The target is molybdopterin synthase catalytic subunit, from bacteria.

Target sequence: MKLSLDKLIEKIKMHPEIGMIACHLGIVRGYSKSGEPIKYLKVKYNRRALIEIVNDLKRKPGIKEILVEIAEGERQIGEWIMVVLVAGDTREHTFLVLQQLVDLIKKKVTEKEEY

Starting nanobody, numbered sequentially along its chain: EVQLVESGGGLVQAGGSLRLFCAASGFTVSKYEVAWLRQAPGKRREWVADIDEDGSTDYADSVKDRFTISRDNAKNTVSLQMNSLKPEDTAIYFCARDYNEDGVRIRDGTSGYAYWGQGTQVTVSS

Predicted complex (target, then binder):
């Protein structure tokens, strides 16, 4: 199963107040945060935590839609791990929530093992 | 409560065709991604095909051009037409629904589907 940005964008229900859609695309790098080489990752995620975080952040000012697709399992270098879309009214509201959402996903939702 | 019930499995000769049905209750099939997965003896469960809420379909390379997934909203069913069957298609076939609530779509290669049927056996003889 492959993550798809085009299909996900098409699912955003347009609202008169949407002024932008911001995207984060998580991709497997060939090295760790500490700079060590990686061959592949194994990824797991906490489904309940993801849903709670998304629902909470949807209530932030100016946010009209949040769509998240996450892939679990073994991921090779260059493969997509996640696609996150935030549709909001202004740049300031939208980028803020996108950053918060991605940080929370990495901190509370995903578990990665680097090999 | 969410339930998925597969039917239509059986024994078929290589080169033959079979149509599987997945009857859903407790949810509307047009609001979720529904997938077919299969598990051959001694092997891991593998994804076969899916249909999402807008009707878009996707297929594993091994079944592309031979299998067709479709949806009947009036009957609340998803079906899998399997043509040109091969012995390697022998497996238990499962219908499964992904999680898709409040704008969260959770995709999982082999184990991420939220609800599963009991499966229906397909056996393809040489």
């Amino acid at each position: 199963m492959k993550l798809s940005l085009d299909k996900l964008i098409e699912k955003i229900k347009m609202h008169p107040e949407i002024g932008m859609i911001a995207c984060h695309l998580g991709i497997v790098r060939g090295y760790s945060k500490s700079g060590e080489p990686i061959k592949y990752l194994k990824v797991k995620y906490n489904r309940r935590a993801l849903i709670e975080i998304v629902n909470d952040l949807k209530r932030k000012p100016g946010i009209k839609e949040i769509l998240v697709e996450i892939a679990e399992g073994e991921r090779q270098i260059g493969e997509w791990i996640m696609v996150v879309l935030v549709a909001g009214d202004t740049r300031e509201h939208t980028f803020l929530v996108l950053q918060q959402l991605v940080d929370l996903i990495k901190k509370k939702v995903t578990e990665k093992e680097e090999y | 409560e969410v339930q998925l019930v597969e039917s239509g499995g059986g024994l078929v000769q290589a080169g033959g065709s079979l149509r599987l049905f997945c009857a859903a209750s407790g949810f509307t099939v047009s609001k979720y991604e529904v997938a077919w997965l299969r598990q051959a003896p001694g092997k891991r469960r593998e994804w076969v095909a899916d249909i999402d809420e807008d009707g878009s379909t996707d297929y594993a390379d091994s079944v592309k051009d031979r299998f067709t997934i479709s949806r009947d909203n009036a009957k609340n069913t998803v079906s899998l037409q399997m043509n040109s069957l091969k012995p390697e298609d022998t497996a238990i076939y499962f219908c499964a629904r992904d999680y898709n609530e409040d704008g969260v779509r959770i995709r999982d290669g082999t184990s991420g589907y939220a609800y599963w049927g009991q499966g229906t056996q397909v056996t393809v003889s040489s």

All structures and outcomes here are computed, so statements about binding describe the quality of a predicted interface and rest on no experiment.

Q: Binder Y99, in the CDR3 loop, rests against target I51. What does Y99R do?

A: Computed binding goes down, and the variant cannot be placed reliably on the target. A flexible, charged arginine is probably a poorer partner for isoleucine than an aromatic ring is. The starting design remains the baseline.

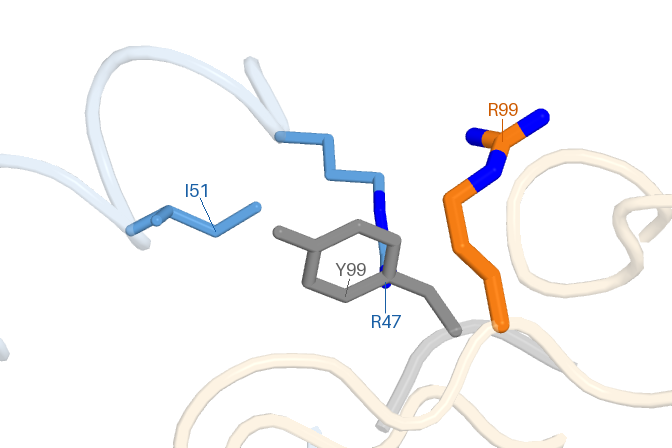
Y99R beside target R47 and I51, with the old side chain in gray, the new one in orange and target residues in blue. In every panel, a dashed line is a polar contact in that particular model; the discussion ignores those that don't recur across predictions.

Q: The backbone of binder D102 hydrogen-bonds to target K58. How does D102F fare?

A: It ranks lower, with no dependable binding position. Phenylalanine could make the same backbone bond, so aspartate may matter for the loop's shape or for its negative charge near the lysine.

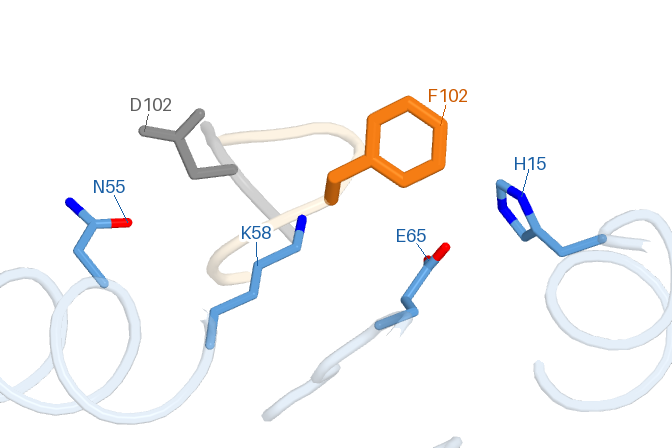
D102F with target H15, N55, K58 and E65.

Q: Binder V104 lies against target V54. What follows from V104D?

A: The result is a predicted loss, and the docking becomes uncertain. The likely cost is pressing a charged group against a nonpolar part of the target's helix.

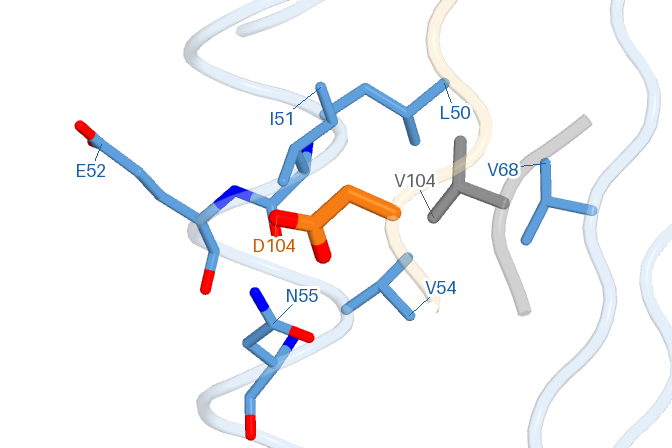
V104D laid onto the baseline's pose, near target L50, I51 and V54.

Q: What about V104G, at the same contact with target V54?

A: This variant scores below the baseline and has no settled pose. Glycine adds no charge but removes the side chain, which suggests that valine's nonpolar bulk is useful in itself.

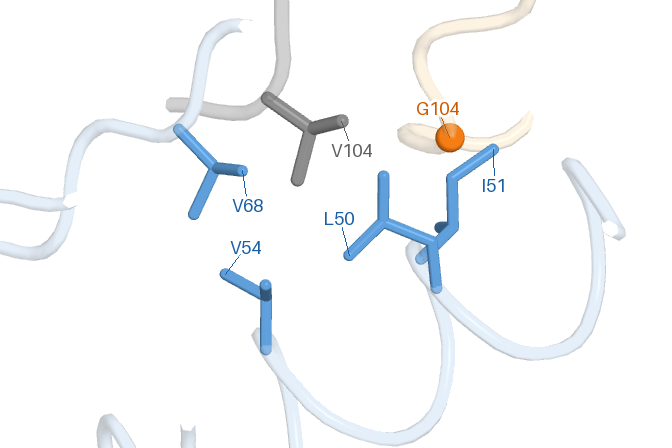
V104G laid onto the baseline's pose, near target L50, I51, V54 and V68.

Q: Binder R107 leans on target E69 and pairs its backbone with that of target I70. How does R107W compare?

A: It ranks lower, and no trustworthy complex emerges. Tryptophan gives up the positive charge beside the glutamate, and its rigid rings may fit poorly along the target's strand.

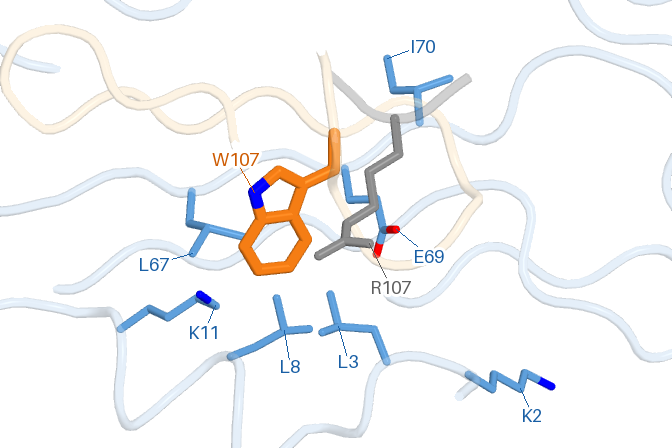
R107W with target L3, K11, E69 and I70.

Q: Binder I106 nestles against target L50 and I51. What happens with I106G?

A: Computed binding drops, leaving the binder's placement in doubt. Glycine probably empties a hydrophobic contact and makes this part of CDR3 floppier.

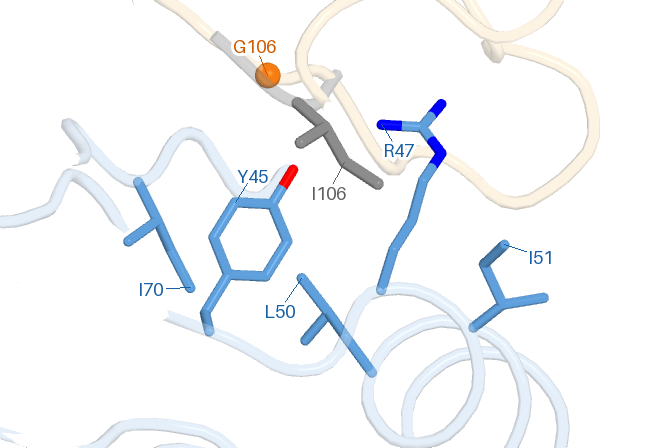
I106G with target Y45, R47, L50, I51 and I70.

Q: Binder G103 only grazes target K58, E65 and I66, while binder S111 brushes target E72. What do G103I and S111A do together?

A: They bring a predicted loss, without a clear pose. Isoleucine branches close to the backbone and may strain the loop, while alanine lacks serine's hydrogen-bonding hydroxyl. Either substitution could be responsible.

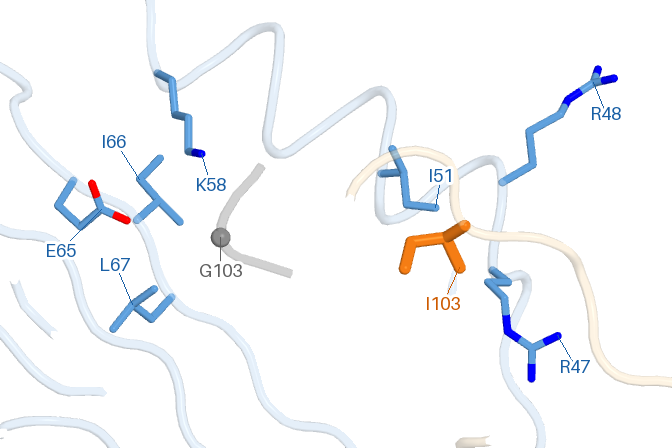
G103I laid onto the baseline's pose, near target I51, K58, E65 and I66.

Q: I106W puts a larger side chain where the binder meets target L50 and I51. Where does it rank?

A: It falls below the baseline, and its docking is unresolved. Since glycine also loses here, the site seems to prefer a nonpolar group of about isoleucine's size and shape.

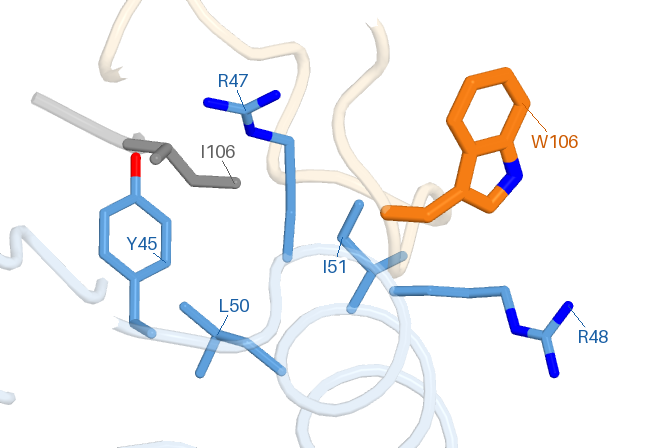
I106W laid onto the baseline's pose, near target Y45, R47, L50 and I51.

Q: Binder D102 bonds through its backbone to target K58. Binder R105 pairs backbones with target V68 but sits near the like charge of target K11. What comes of D102N with R105G?

A: Computed binding goes down, and no reliable arrangement is found. Any relief of repulsion may be outweighed by glycine loosening the paired backbone or by the lost aspartate charge; the two substitutions cannot be separated.

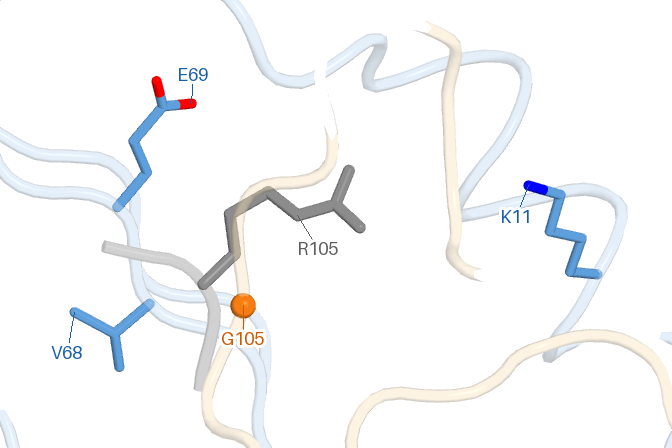
R105G with target K11, V68 and E69.

Q: Binder G103 makes only glancing contact with target K58, E65 and I66. What is the effect of G103E?

A: The variant ranks lower and lacks a well-defined pose. Glutamate might have paired with the lysine, but repulsion from target E65 or the cost of burying a charge may count for more.

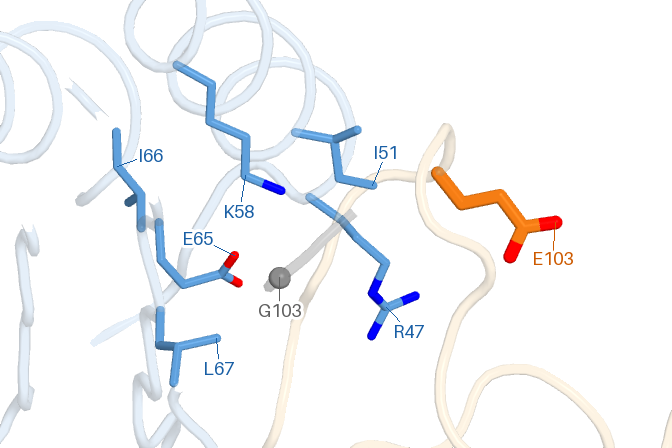
G103E laid onto the baseline's pose, near target I51, K58, E65 and I66.

Q: Binder G103 skims that same patch, and binder D108 sits close to another acid, target E72. How does G103Y with D108S fare?

A: It gives a large predicted gain and becomes the baseline. The pose shifts. Binder Y103 packs against target V54, hydrogen-bonds to target N55 and pairs backbones with target V68, while binder S108 lightly meets target E72, G73 and R75.

Elsewhere, binder D54 gains a salt bridge to target K7, and target I70 gains a backbone bond with binder R105 and packing from binder I106. The binder's D52, Y99 and V104 lose their respective contacts with target K11, I51 and V54. Tyrosine plausibly suits a helix face with both nonpolar and polar groups, and serine probably relieves repulsion, but neither can be credited alone.

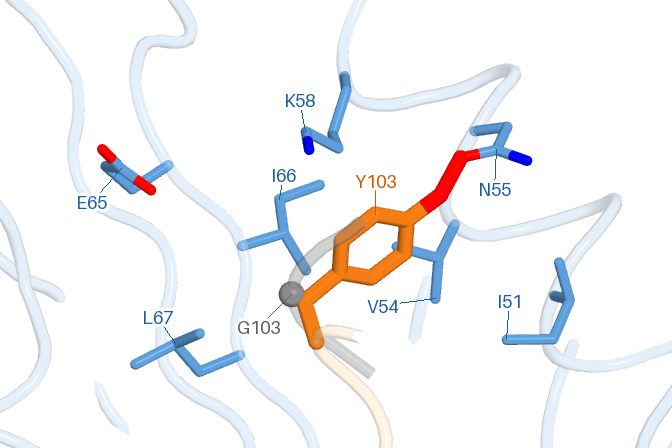
G103Y with target I51, V54, N55 and K58.

Q: Binder A114, in CDR3, has no lasting contact with the target. Does A114V matter?

A: Computed binding falls sharply, and the complex is no longer modelled with confidence. Target contacts do not explain this; perhaps the bulkier valine disturbs the base of the loop.

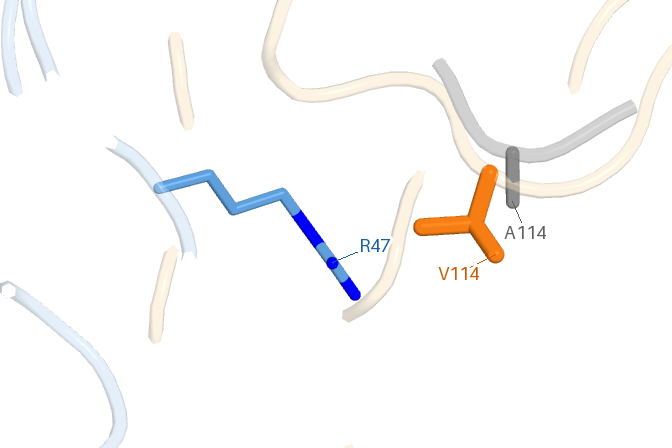
A114V with target R47.

Q: Binder D58, in CDR2, just reaches target K2. What does D58N change?

A: The variant ranks higher and is carried forward. Binder N58 rests on target M1. Binder S108 now also touches that methionine and hydrogen-bonds to target R75 and the backbone of target E72. A neutral amide may sit more comfortably than an acid beside methionine, letting nearby contacts settle.

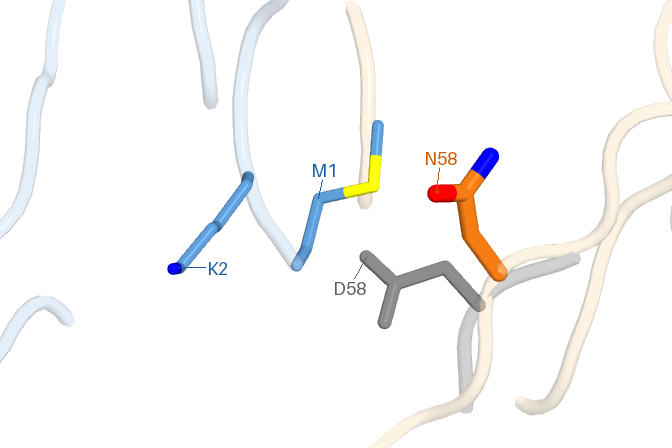
D58N with target M1 and K2.

Q: Binder N58 touches target M1, and binder I106 now sits among target Y45, R47, I70 and E72. What happens with N58M plus I106W?

A: The pair scores far below the baseline, with no dependable placement. Crowding by tryptophan is a reasonable suspicion, given its earlier loss alone, though N58M may contribute.

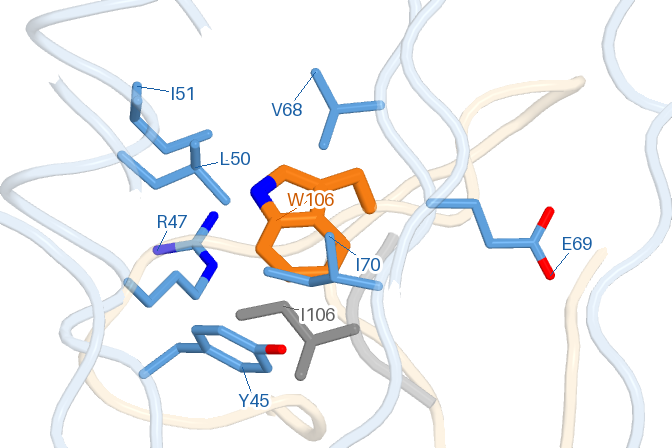
I106W laid onto the baseline's pose, near target Y45, R47, L50 and I70.

Q: Binder Y99 now lies against target R47. How does Y99N compare?

A: It is a predicted loss, although binder N99 keeps that contact and binder E101 gains one with target I51. The contacts give no clear reason. With arginine also losing here, the aromatic ring may offer broader packing or better support for the loop.

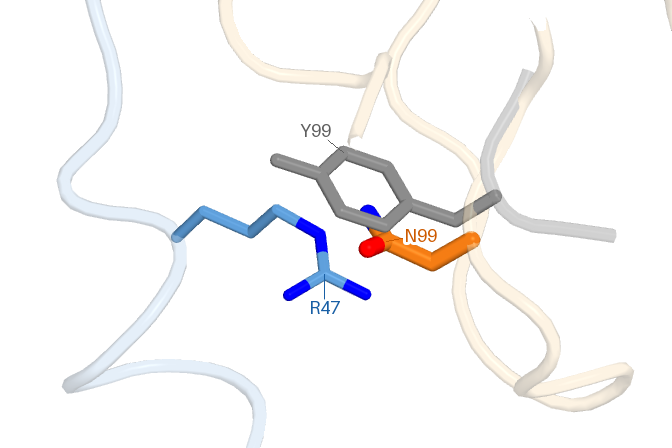
Y99N with target R47.

Q: Binder N100 makes no consistent contact with the target. What does N100G do?

A: Computed binding goes up, and the substitution joins the baseline. Glycine makes no regular target contact either, so the cause seems indirect. It may let CDR3 turn more easily into its bound shape.

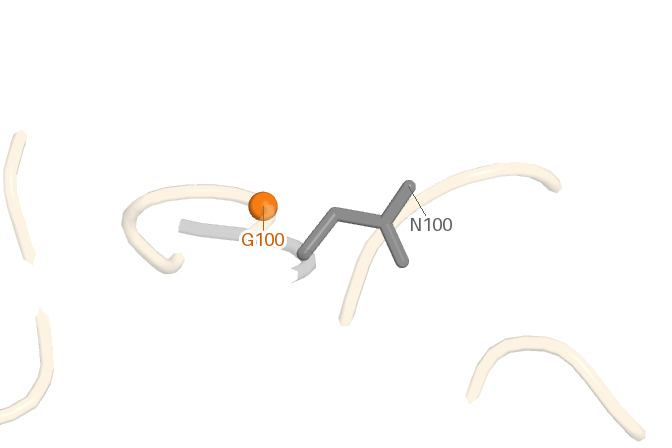
N100G, with no target residue close enough to be drawn.

Q: Binder S56 hydrogen-bonds to target K7. Binder R105, still near target K11, pairs backbones with target V68 and I70. What follows from S56D with R105S?

A: A large predicted loss follows, and the pose becomes uncertain. Both substitutions look sensible beside lysines, so simple charge matching does not account for it. Arginine may help hold the paired strand, which would fit the R105G variant too, but it is never replaced alone.

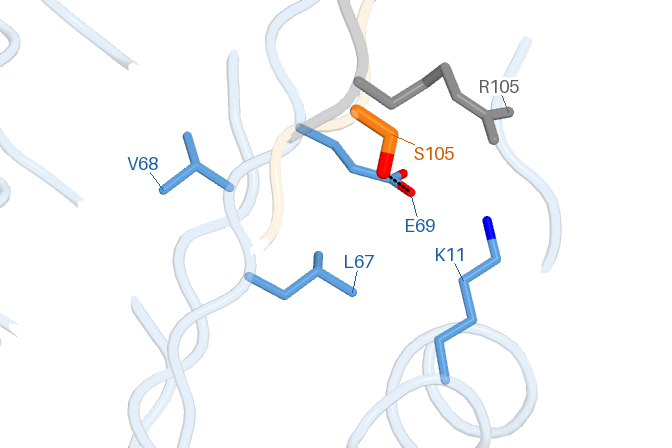
R105S with target K11, L67, V68 and E69.

Q: Binder S56 hydrogen-bonds to target K7, and binder T110 to target K44 and, through its backbone, target E72. How does S56E with T110D fare?

A: It ranks lower, so the baseline stands. Binder E56 lies against target K7 and forms a salt bridge with it. Binder D110 forms one with target K44 and keeps the backbone bond, but brings its charge close to target E72. That repulsion, or the cost of stripping water from the acids, may outweigh the new pairings.

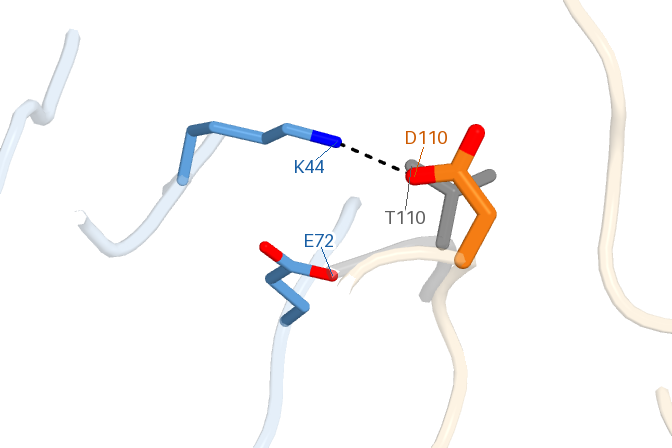
T110D with target K44 and E72.

The best design carries D58N, N100G, G103Y and D108S. It ranks far above the start, and its interface is predicted with confidence.

Final sequence: EVQLVESGGGLVQAGGSLRLFCAASGFTVSKYEVAWLRQAPGKRREWVADIDEDGSTNYADSVKDRFTISRDNAKNTVSLQMNSLKPEDTAIYFCARDYGEDYVRIRSGTSGYAYWGQGTQVTVSS

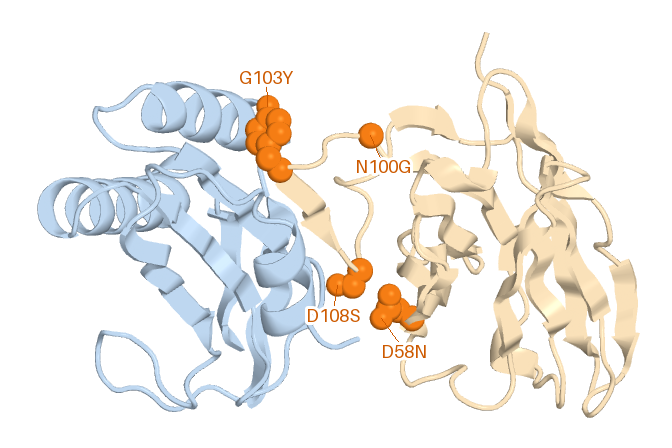
The whole final complex, with the target in pale blue, the binder in pale orange and side chains that differ from the start as orange spheres.

Against this target, the predictions favor a CDR3 that runs alongside a strand while covering the neighboring helix. Binder Y103, R105 and R107 pair their backbones with the target strand at V68, I70 and E72. Binder V104 and I106 supply medium-sized nonpolar side chains around target L50, and binder Y103 lays its ring against target I51 and V54 while hydrogen-bonding to target N55. An aromatic residue is preferred at binder position 99, beside target R47.

Around this core, the modelled salt bridges join binder D54, E101 and R107 to target K7, R47 and E69, respectively. Neutral polar side chains are favored elsewhere: binder S56 by target K7, binder N58 with W47 at target M1, and binder S108, T110 and S111 around target K44 and E72. Away from the contact surface, the binder does best with glycine at 100 and alanine at 114.

The predictions argue against stripping the side chain from binder 104 or 106, placing an acid at 103 or 104, or putting tryptophan at 106 or 107. More tentatively, since the evidence comes from paired substitutions, they favor retaining binder R105 and keeping acidic side chains away from target E72.